The target is FdhD, a formate dehydrogenase accessory sulfurtransferase from Gammaproteobacteria.

Target sequence: TSGCGLCGVEALEQALPKLDILDPVPLPPAEHFIDIRNRIEQAQQMARISGALHAALYFDSEGNALICREDIGRHNALDKLIGALQHAGIDSRCGFTVANSLFSLELIHKAVRARLGTLVSLSAPTALTVQWAIKHRLNLIHVPHRNAPRIYSPA

Starting minibinder: PKPLSQAELIEVIYKGIDRIEAAATSPEEREYAVILRDFVKNEPGEPLFLEFIIDFLMTIRDQAKGMGNPEFVQALEELIKRLIAEEEIQKAQ

Here is the predicted structure of the unmutated complex.
Amino acid sequence: TSGCGLCGVEALEQALPKLDILDPVPLPPAEHFIDIRNRIEQAQQMARISGALHAALYFDSEGNALICREDIGRHNALDKLIGALQHAGIDSRCGFTVANSLFSLELIHKAVRARLGTLVSLSAPTALTVQWAIKHRLNLIHVPHRNAPRIYSPA
Amino acid sequence: PKPLSQAELIEVIYKGIDRIEAAATSPEEREYAVILRDFVKNEPGEPLFLEFIIDFLMTIRDQAKGMGNPEFVQALEELIKRLIAEEEIQKAQ
């Protein structure tokens, strides 16, 4: 797959493997999002990789930043995080995963494939990415720059 | 001041993206311009489109600040400011 997250819908769907529908998990408590952008920035600074522009983070069931991975490539940070969760034996259905990359159908596909319970986006999701998250029962929350978090999945 | 029509808003956004693209000096920066154009092409009817495009631009601006191209960041910030001003006009209606 080319990695272009906003390319034509039919071509991207044909290129991606079929996904299982996830078992639903509870949304993280609202308290876990207090000051979340600053807490994400702090975790990124501690994990900083020189030249890296993209990050993925895992917050545990208590709302603490546990793992942060950075990469120059906008799709690679999430892959690194998923690998780190697997190596650590962490149940990815618990807690939540933050991606600061631009949201794309590929990012949703990776999250569902890895059986992440909740994905938190720092960028606005597209209508298609919301539809896919709902269809596959991936919790999807957007944390905008200027407004309160918004839940897009479950619907 | 009067709010822009949807067509006028899209034109302002595309002109802003043109300036962002013109400031790009790396493949990653050029990819951001492609992604912005695709978002605008595919999402313009969404009720929260203006809020979303502003937030999308702010995300790219944040990532671009580490890339050492201040003209690219400036082009992003100019479009962000222009669109926030339009958002304020629309809210006043």

Every structure here is computed, and so is every verdict on whether a mutation strengthens, weakens or preserves binding; none is measured.

## Variant 1: positions 46 and 48

Q: What happens when a binder loop takes two mutations, glutamate 46 to phenylalanine and leucine 48 to isoleucine?

A: Predicted binding is about the same as for the reference, the best design so far, which for now is the starting one. Phe46 rests against the target's Ala127, which glutamate only grazes, while position 48 skims the target's Arg150 either way. The extra packing brings no clear gain, and neither mutation is kept.

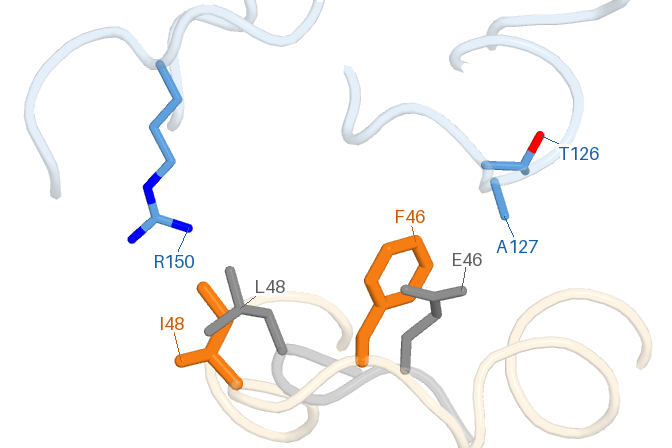
Glutamate 46 to phenylalanine and leucine 48 to isoleucine near the target's Thr126, Ala127 and Arg150, with old side chains gray, new ones orange and target residues blue. In every panel, a dashed line is a polar contact in that particular model; some don't hold up in repeat predictions, and the text doesn't count them.

## Variant 2: positions 28 and 43

Q: What about glutamate 28 to lysine in helix 2, with glutamate 43 to valine in the loop?

A: The pair is expected to make little difference, so the reference stays. Lys28 brushes the target's Leu53 and His54, where glutamate has no lasting contact. Val43 gives up Glu43's packing on the target's Thr126 and its hydrogen bond to the Ala127 backbone, which suggests those contacts are dispensable.

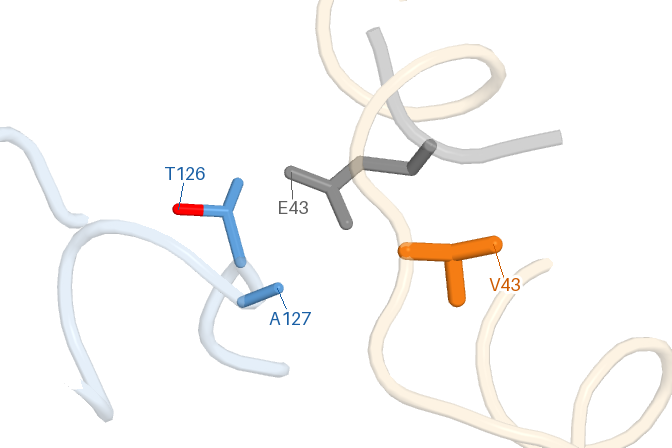
Glutamate 43 to valine beside the target's Thr126 and Ala127.

## Variant 3: positions 51 and 55

Q: How does helix 3 respond to glutamate 51 to lysine and aspartate 55 to glutamate?

A: The variant is predicted to bind far more weakly, and its placement on the target is uncertain. In the reference, Glu51 hydrogen bonds to the target's Asn147, while Asp55 bonds to His142 and His145 and lies against Pro144. Reversing a charge near the target's arginines or lengthening a closely fitted side chain could each be responsible.

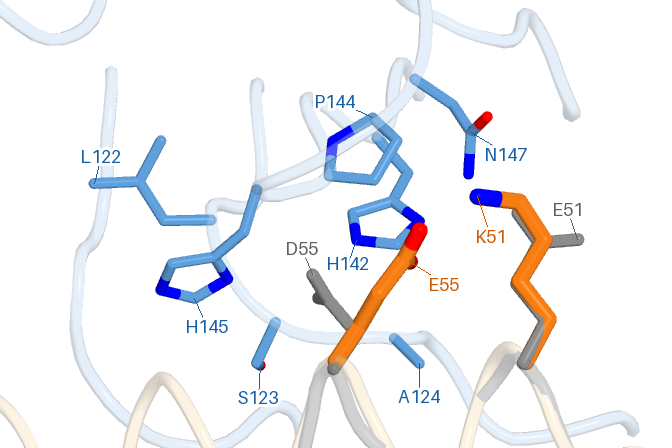
Aspartate 55 to glutamate and glutamate 51 to lysine, overlaid on the reference pose near the target's His142, His145 and Asn147.

## Variant 4: positions 67 and 87

Q: What follows from methionine 67 to tyrosine in helix 3 and glutamate 87 to tryptophan in helix 4?

A: Together they are expected to hurt. Methionine packs on the target's Leu53, whereas tyrosine only grazes Leu53, His54 and Ile72. Trp87 leans on the target's Arg146 but cannot supply Glu87's salt bridge. Either loss could explain the result.

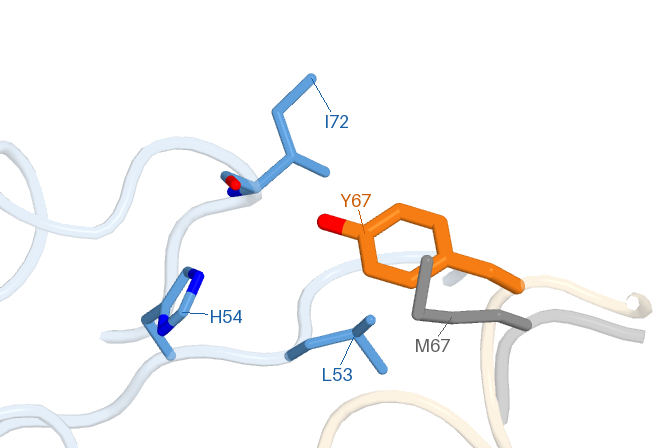
Methionine 67 to tyrosine near the target's Leu53, His54 and Ile72.

## Variant 5: positions 31 and 60

Q: How do glutamate 31 to glutamine in helix 2 and isoleucine 60 to phenylalanine in helix 3 fare?

A: Weaker binding is predicted. Neutral Gln31 loses the salt bridge to the target's Arg74. Phe60 meets the target's Leu102 as isoleucine does, but the binder's Tyr32 and Thr59 lose their hold on it. The larger ring may crowd its neighbours, though the missing charge could matter as much.

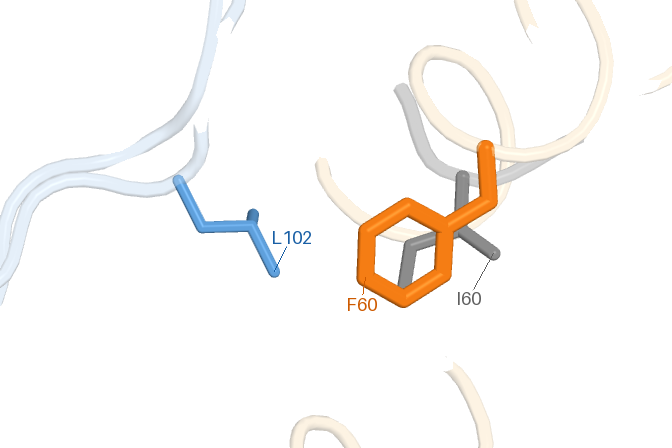
Isoleucine 60 to phenylalanine beside the target's Leu102.

## Variant 6: positions 51 and 55

Q: What if helix 3 carries glutamate 51 to methionine and aspartate 55 to asparagine?

A: This is expected to hurt badly, and no reliable bound arrangement emerges. Methionine cannot reproduce Glu51's hydrogen bond to the target's Asn147. Asparagine is about the size of aspartate, but is neutral and swaps an acceptor oxygen for a donor group, which may not suit the target's His142 and His145.

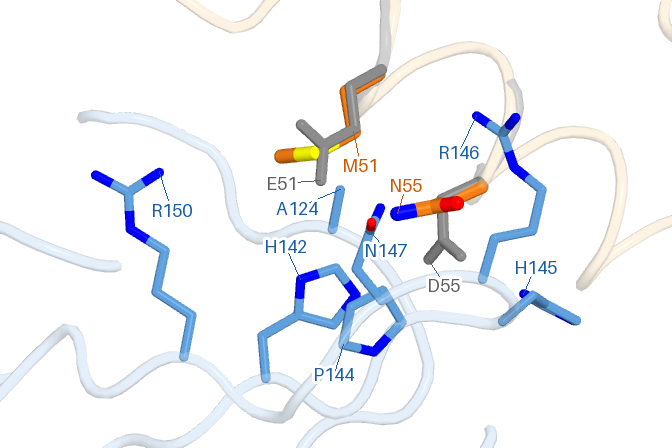
Aspartate 55 to asparagine and glutamate 51 to methionine, overlaid on the reference pose near the target's His142, His145 and Asn147.

## Variant 7: positions 35 and 51

Q: What comes of isoleucine 35 to tyrosine in helix 2, together with glutamate 51 to alanine?

A: The variant is predicted to bind more weakly. Tyr35 keeps isoleucine's contacts with the target's Arg74 and Leu102, but the binder's Thr59 slips off Leu102. Ala51 loses the hydrogen bond to the target's Asn147 and only skims Arg146. Crowding, the lost polar contact or both may be at work.

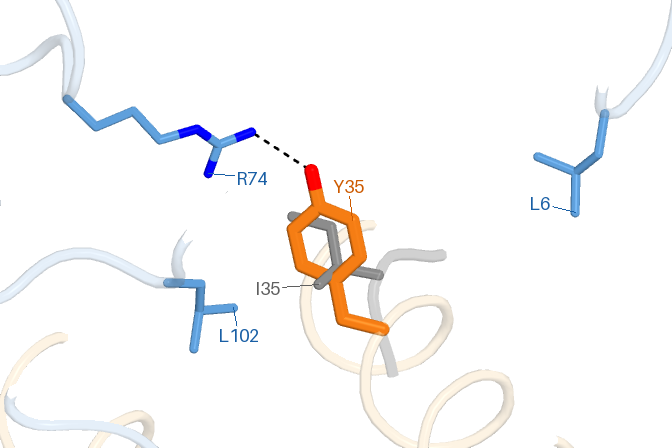
Isoleucine 35 to tyrosine near the target's Leu6, Arg74 and Leu102.

## Variant 8: positions 32 and 84

Q: What is the effect of tyrosine 32 to arginine in helix 2 and isoleucine 84 to serine in helix 4?

A: A large drop in binding is predicted. Tyr32 packs on the target's Leu102, whereas arginine settles on Leu53. The binder's Thr59 also leaves Leu102, and its Glu43 loses its target contacts. Position 84 only grazes the target's Arg146 either way, though a small polar serine might loosen the binder's own packing.

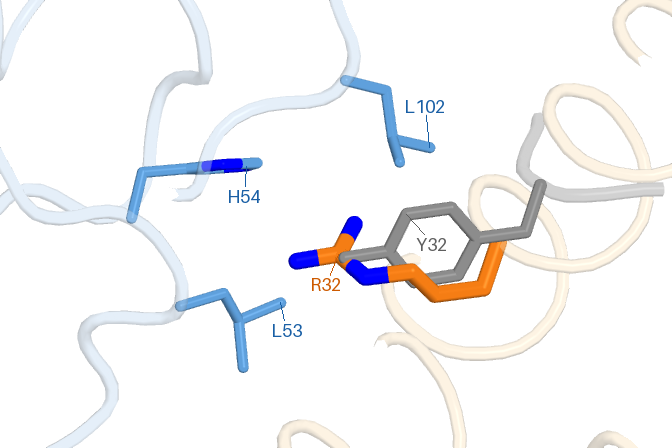
Tyrosine 32 to arginine near the target's Leu53, His54 and Leu102.

## Variant 9: positions 55 and 56

Q: What do aspartate 55 to glutamate and phenylalanine 56 to aspartate do as neighbours in helix 3?

A: They are expected to hurt severely. Glu55 still bonds to the target's His145 and reaches the Arg146 backbone, but misses His142. Phe56 covers the target's Leu102 and Ser123, while aspartate hardly reaches Ser123 and Ala124. The binder's Phe39 and Glu43 also come off the target's Thr126. Putting a charge where a ring meets a greasy surface is plausibly costly, although its share cannot be separated.

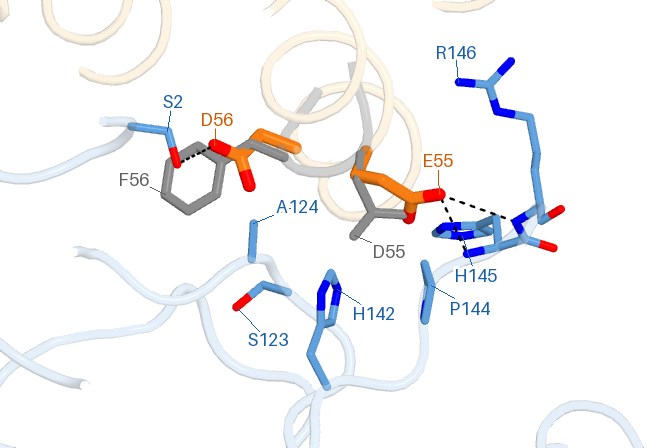
Aspartate 55 to glutamate and phenylalanine 56 to aspartate near the target's Ser123, Ala124, His142 and His145.

## Variant 10: positions 62 and 67

Q: Further along helix 3, what about aspartate 62 to glutamine and methionine 67 to isoleucine?

A: Predicted binding holds roughly steady, and the reference is unchanged. Ile67 preserves the packing on the target's Leu53. Gln62 drops aspartate's hydrogen bond to the target's His145, and the binder's Asp55 loses one there too. The binder's Thr59 forms new bonds to that histidine, which may compensate.

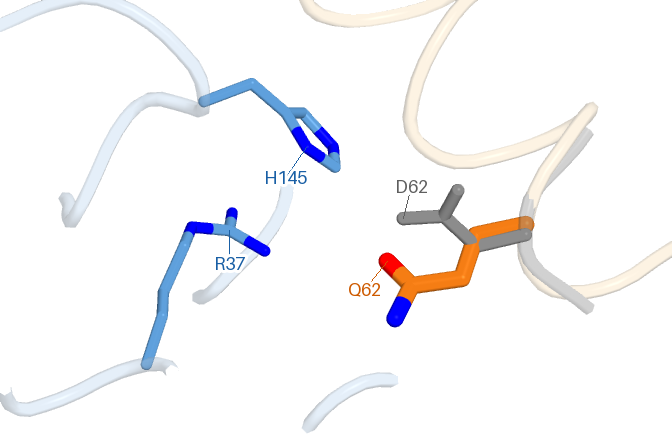
Aspartate 62 to glutamine near the target's Arg37 and His145.

## Variant 11: positions 48 and 55

Q: How does the binder do with leucine 48 to phenylalanine and aspartate 55 to alanine?

A: It is predicted to bind much more weakly, with no trustworthy pose. The reference's Leu48 only skims the target's Arg150, whereas Asp55 makes hydrogen bonds to the target's His142 and His145 that an alanine side chain cannot. Position 55 is therefore the likelier cause.

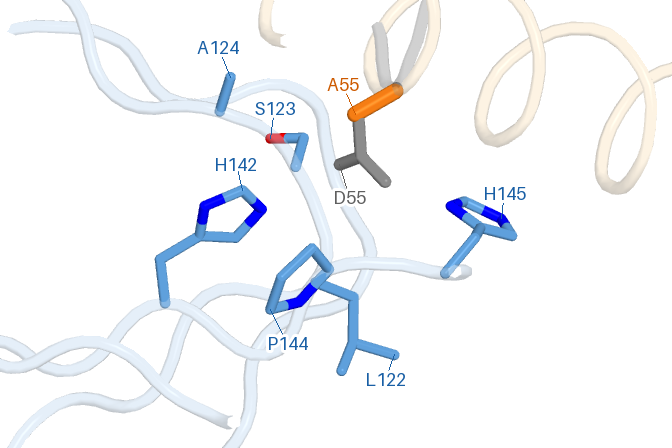
Aspartate 55 to alanine, overlaid on the reference pose near the target's His142, Pro144 and His145.

## Variant 12: positions 52 and 63

Q: What happens with phenylalanine 52 to asparagine and glutamine 63 to glutamate, both in helix 3?

A: The variant is predicted to bind more tightly and becomes the reference. Asn52 keeps phenylalanine's contact with the target's Ala124 and hydrogen bonds to Tyr152 instead of packing on it. Glu63 trades glutamine's bond to the target's Asn100 backbone for packing on Leu53 and His54, while the binder's Met67 leaves Leu53. A negative charge may suit this region, near the target's Arg74, but the credit belongs to the pair.

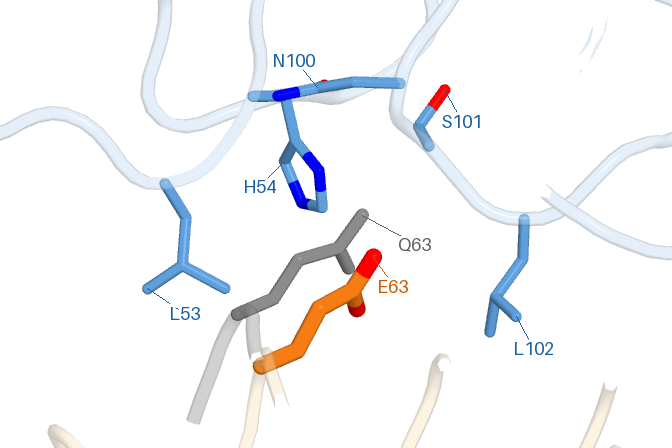
Glutamine 63 to glutamate near the target's Leu53, His54 and Asn100.

## Variant 13: positions 35 and 54

Q: On this new reference, what do isoleucine 35 to lysine and isoleucine 54 to leucine, in helix 3, bring?

A: They are expected to hurt. Lys35 still packs on the target's Leu102, but brings a positive charge to a nonpolar patch near Arg74. Position 54 hardly reaches the target's Arg146 with either side chain. The binder's Lys91 also ends up near Arg146, so charge repulsion may outweigh small gains in contact elsewhere.

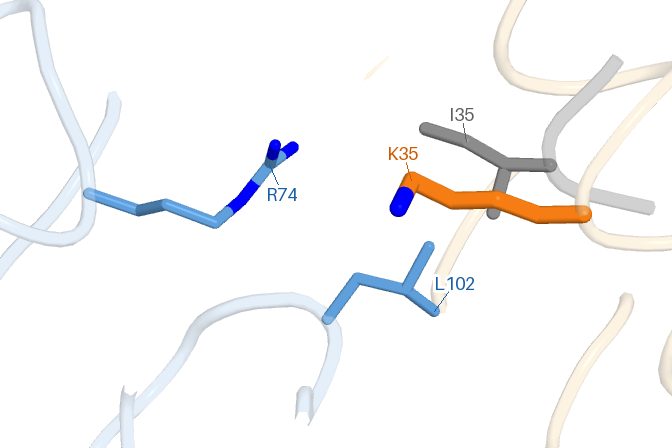
Isoleucine 35 to lysine near the target's Arg74 and Leu102.

## Variant 14: positions 48 and 63

Q: What if leucine 48 to isoleucine is combined with glutamate 63 to glutamine, its starting residue?

A: The prediction is for weaker binding. Gln63 leaves the target's Leu53 and His54 and returns to the Asn100 backbone, which is consistent with glutamate being useful here. However, Leu48 packs on the target's Arg150 in this reference and isoleucine loses that contact, so both mutations may contribute.

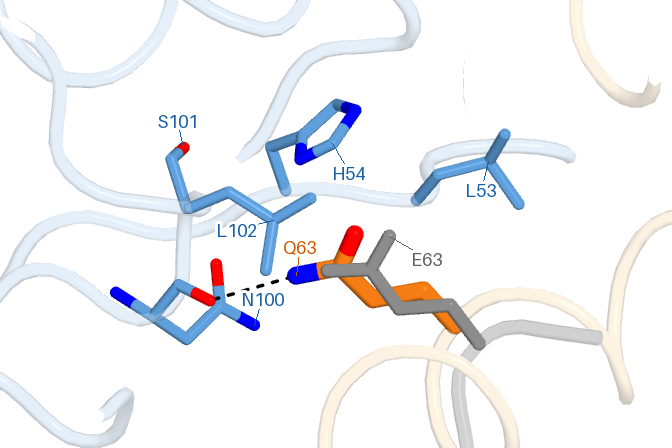
Glutamate 63 to glutamine near the target's Leu53, His54 and Asn100.

## Variant 15: positions 54 and 61

Q: How do isoleucine 54 to tyrosine and arginine 61 to valine play out in helix 3?

A: Predicted binding falls sharply. Tyr54 packs on the target's Arg146, and the binder's Glu51 gains a salt bridge there, but its Met58 loses that arginine and its Phe39 leaves the target's Ala124. Val61 gives up only a faint contact with the target's His145. These exchanges do not readily explain so large a drop.

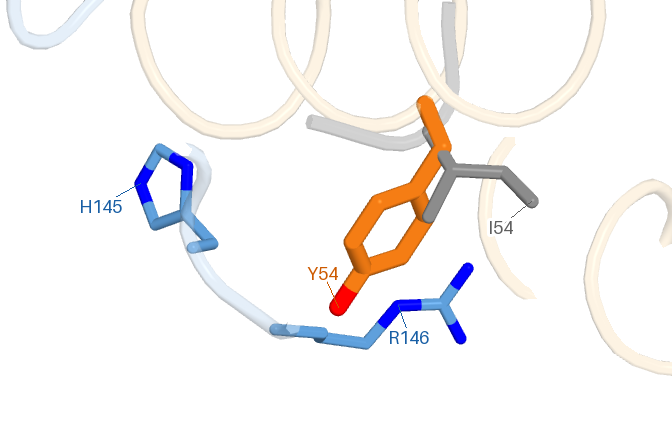
Isoleucine 54 to tyrosine near the target's His145 and Arg146.

## Variant 16: positions 52 and 84

Q: What results from asparagine 52 to leucine and isoleucine 84 to tyrosine?

A: Little change in binding is expected, and neither mutation is adopted. Leu52 stays on the target's Ala124 without the hydrogen bond to Tyr152, and the binder's Glu51 loses its bond to the target's Asn147. Tyr84 lies more fully against the target's Arg146 than isoleucine does. Either these changes offset each other or none matters much.

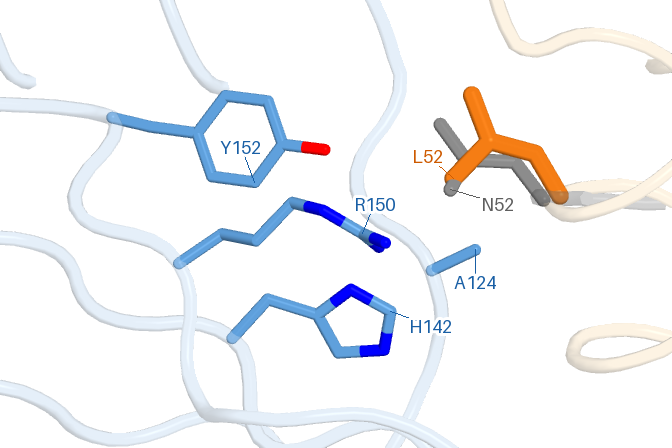
Asparagine 52 to leucine near the target's Ala124 and Tyr152.

## Variant 17: positions 46 and 57

Q: What about glutamate 46 to leucine in the loop and leucine 57 to isoleucine in helix 3?

A: The pair is expected to help, and this variant becomes the reference. Leu46 makes a nonpolar contact with the target's Ala127, where glutamate has none that lasts, though the binder's Phe39 leaves the target's Ala124. Position 57 stays off the target and might act through the binder's fold. Phe46 reaches Ala127 in variant 1 without a clear gain, so that contact alone may not be the explanation.

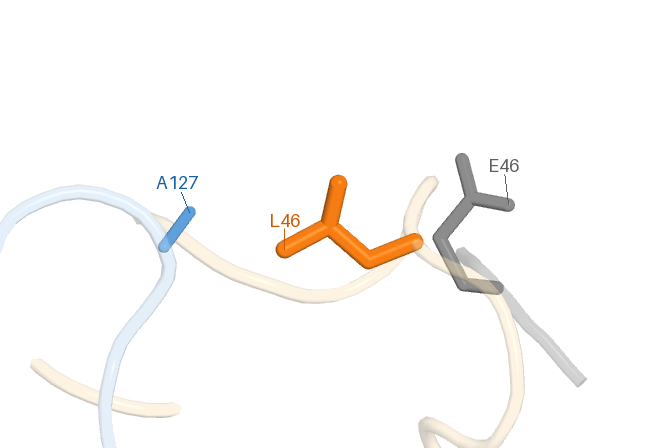
Glutamate 46 to leucine beside the target's Ala127.

## Variant 18: positions 51 and 54

Q: What do glutamate 51 to arginine and isoleucine 54 to phenylalanine do?

A: Much weaker binding is predicted. In this reference, Glu51 packs on the target's Asn147 and forms a salt bridge with Arg150. Arginine keeps the packing and bonds to the target's Ala148 backbone, but replaces the bridge with a like charge. Phe54 moves onto the target's Arg146 while the binder's Ile84 loses it. Both charge reversal and crowding are plausible causes.

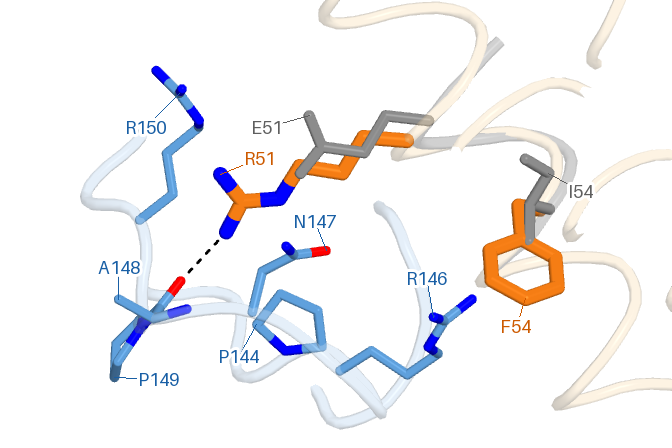
Glutamate 51 to arginine and isoleucine 54 to phenylalanine near the target's Arg146, Asn147, Ala148 and Arg150.

## The resulting design

Variant 17 is the best overall. It carries glutamate 46 to leucine, phenylalanine 52 to asparagine, leucine 57 to isoleucine and glutamine 63 to glutamate. It is predicted to bind far more tightly than the starting design, with a confidently modelled interface.

Final sequence: PKPLSQAELIEVIYKGIDRIEAAATSPEEREYAVILRDFVKNEPGLPLFLENIIDFIMTIRDEAKGMGNPEFVQALEELIKRLIAEEEIQKAQ

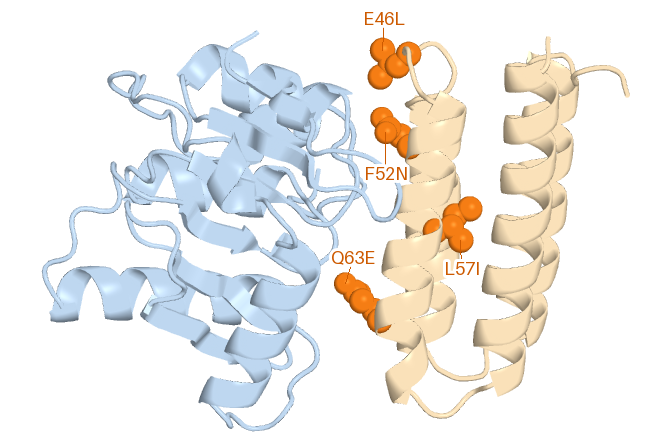
The final complex, with the target pale blue, the binder pale orange and side chains that differ from the start as orange spheres.

## What this target wants

Because mutations come in pairs, each preference is an inference. The predictions most consistently favor a short acidic side chain at binder position 55, hydrogen bonded to the target's His142 and His145. Every variant that replaces this aspartate fares far worse, even with glutamate or asparagine.

They also favor nonpolar cover for the target's Leu102, supplied by the binder's Tyr32, Ile35, Phe56 and Ile60, with help from Thr59. Around that patch, glutamates suit the target's arginines: in the final model, the binder's Glu51 pairs with Arg150, Glu63 with Arg74 and Glu87 with Arg146. Leucines at binder positions 46 and 48 pack on the target's Ala127 and Arg150, while positions 43, 52 and 62 look more forgiving.

The predictions disfavor replacing Glu51, adding charges or larger rings to the binder residues that cover the target's Leu102, and placing an aromatic at binder position 54, even though it adds contact with the target's Arg146.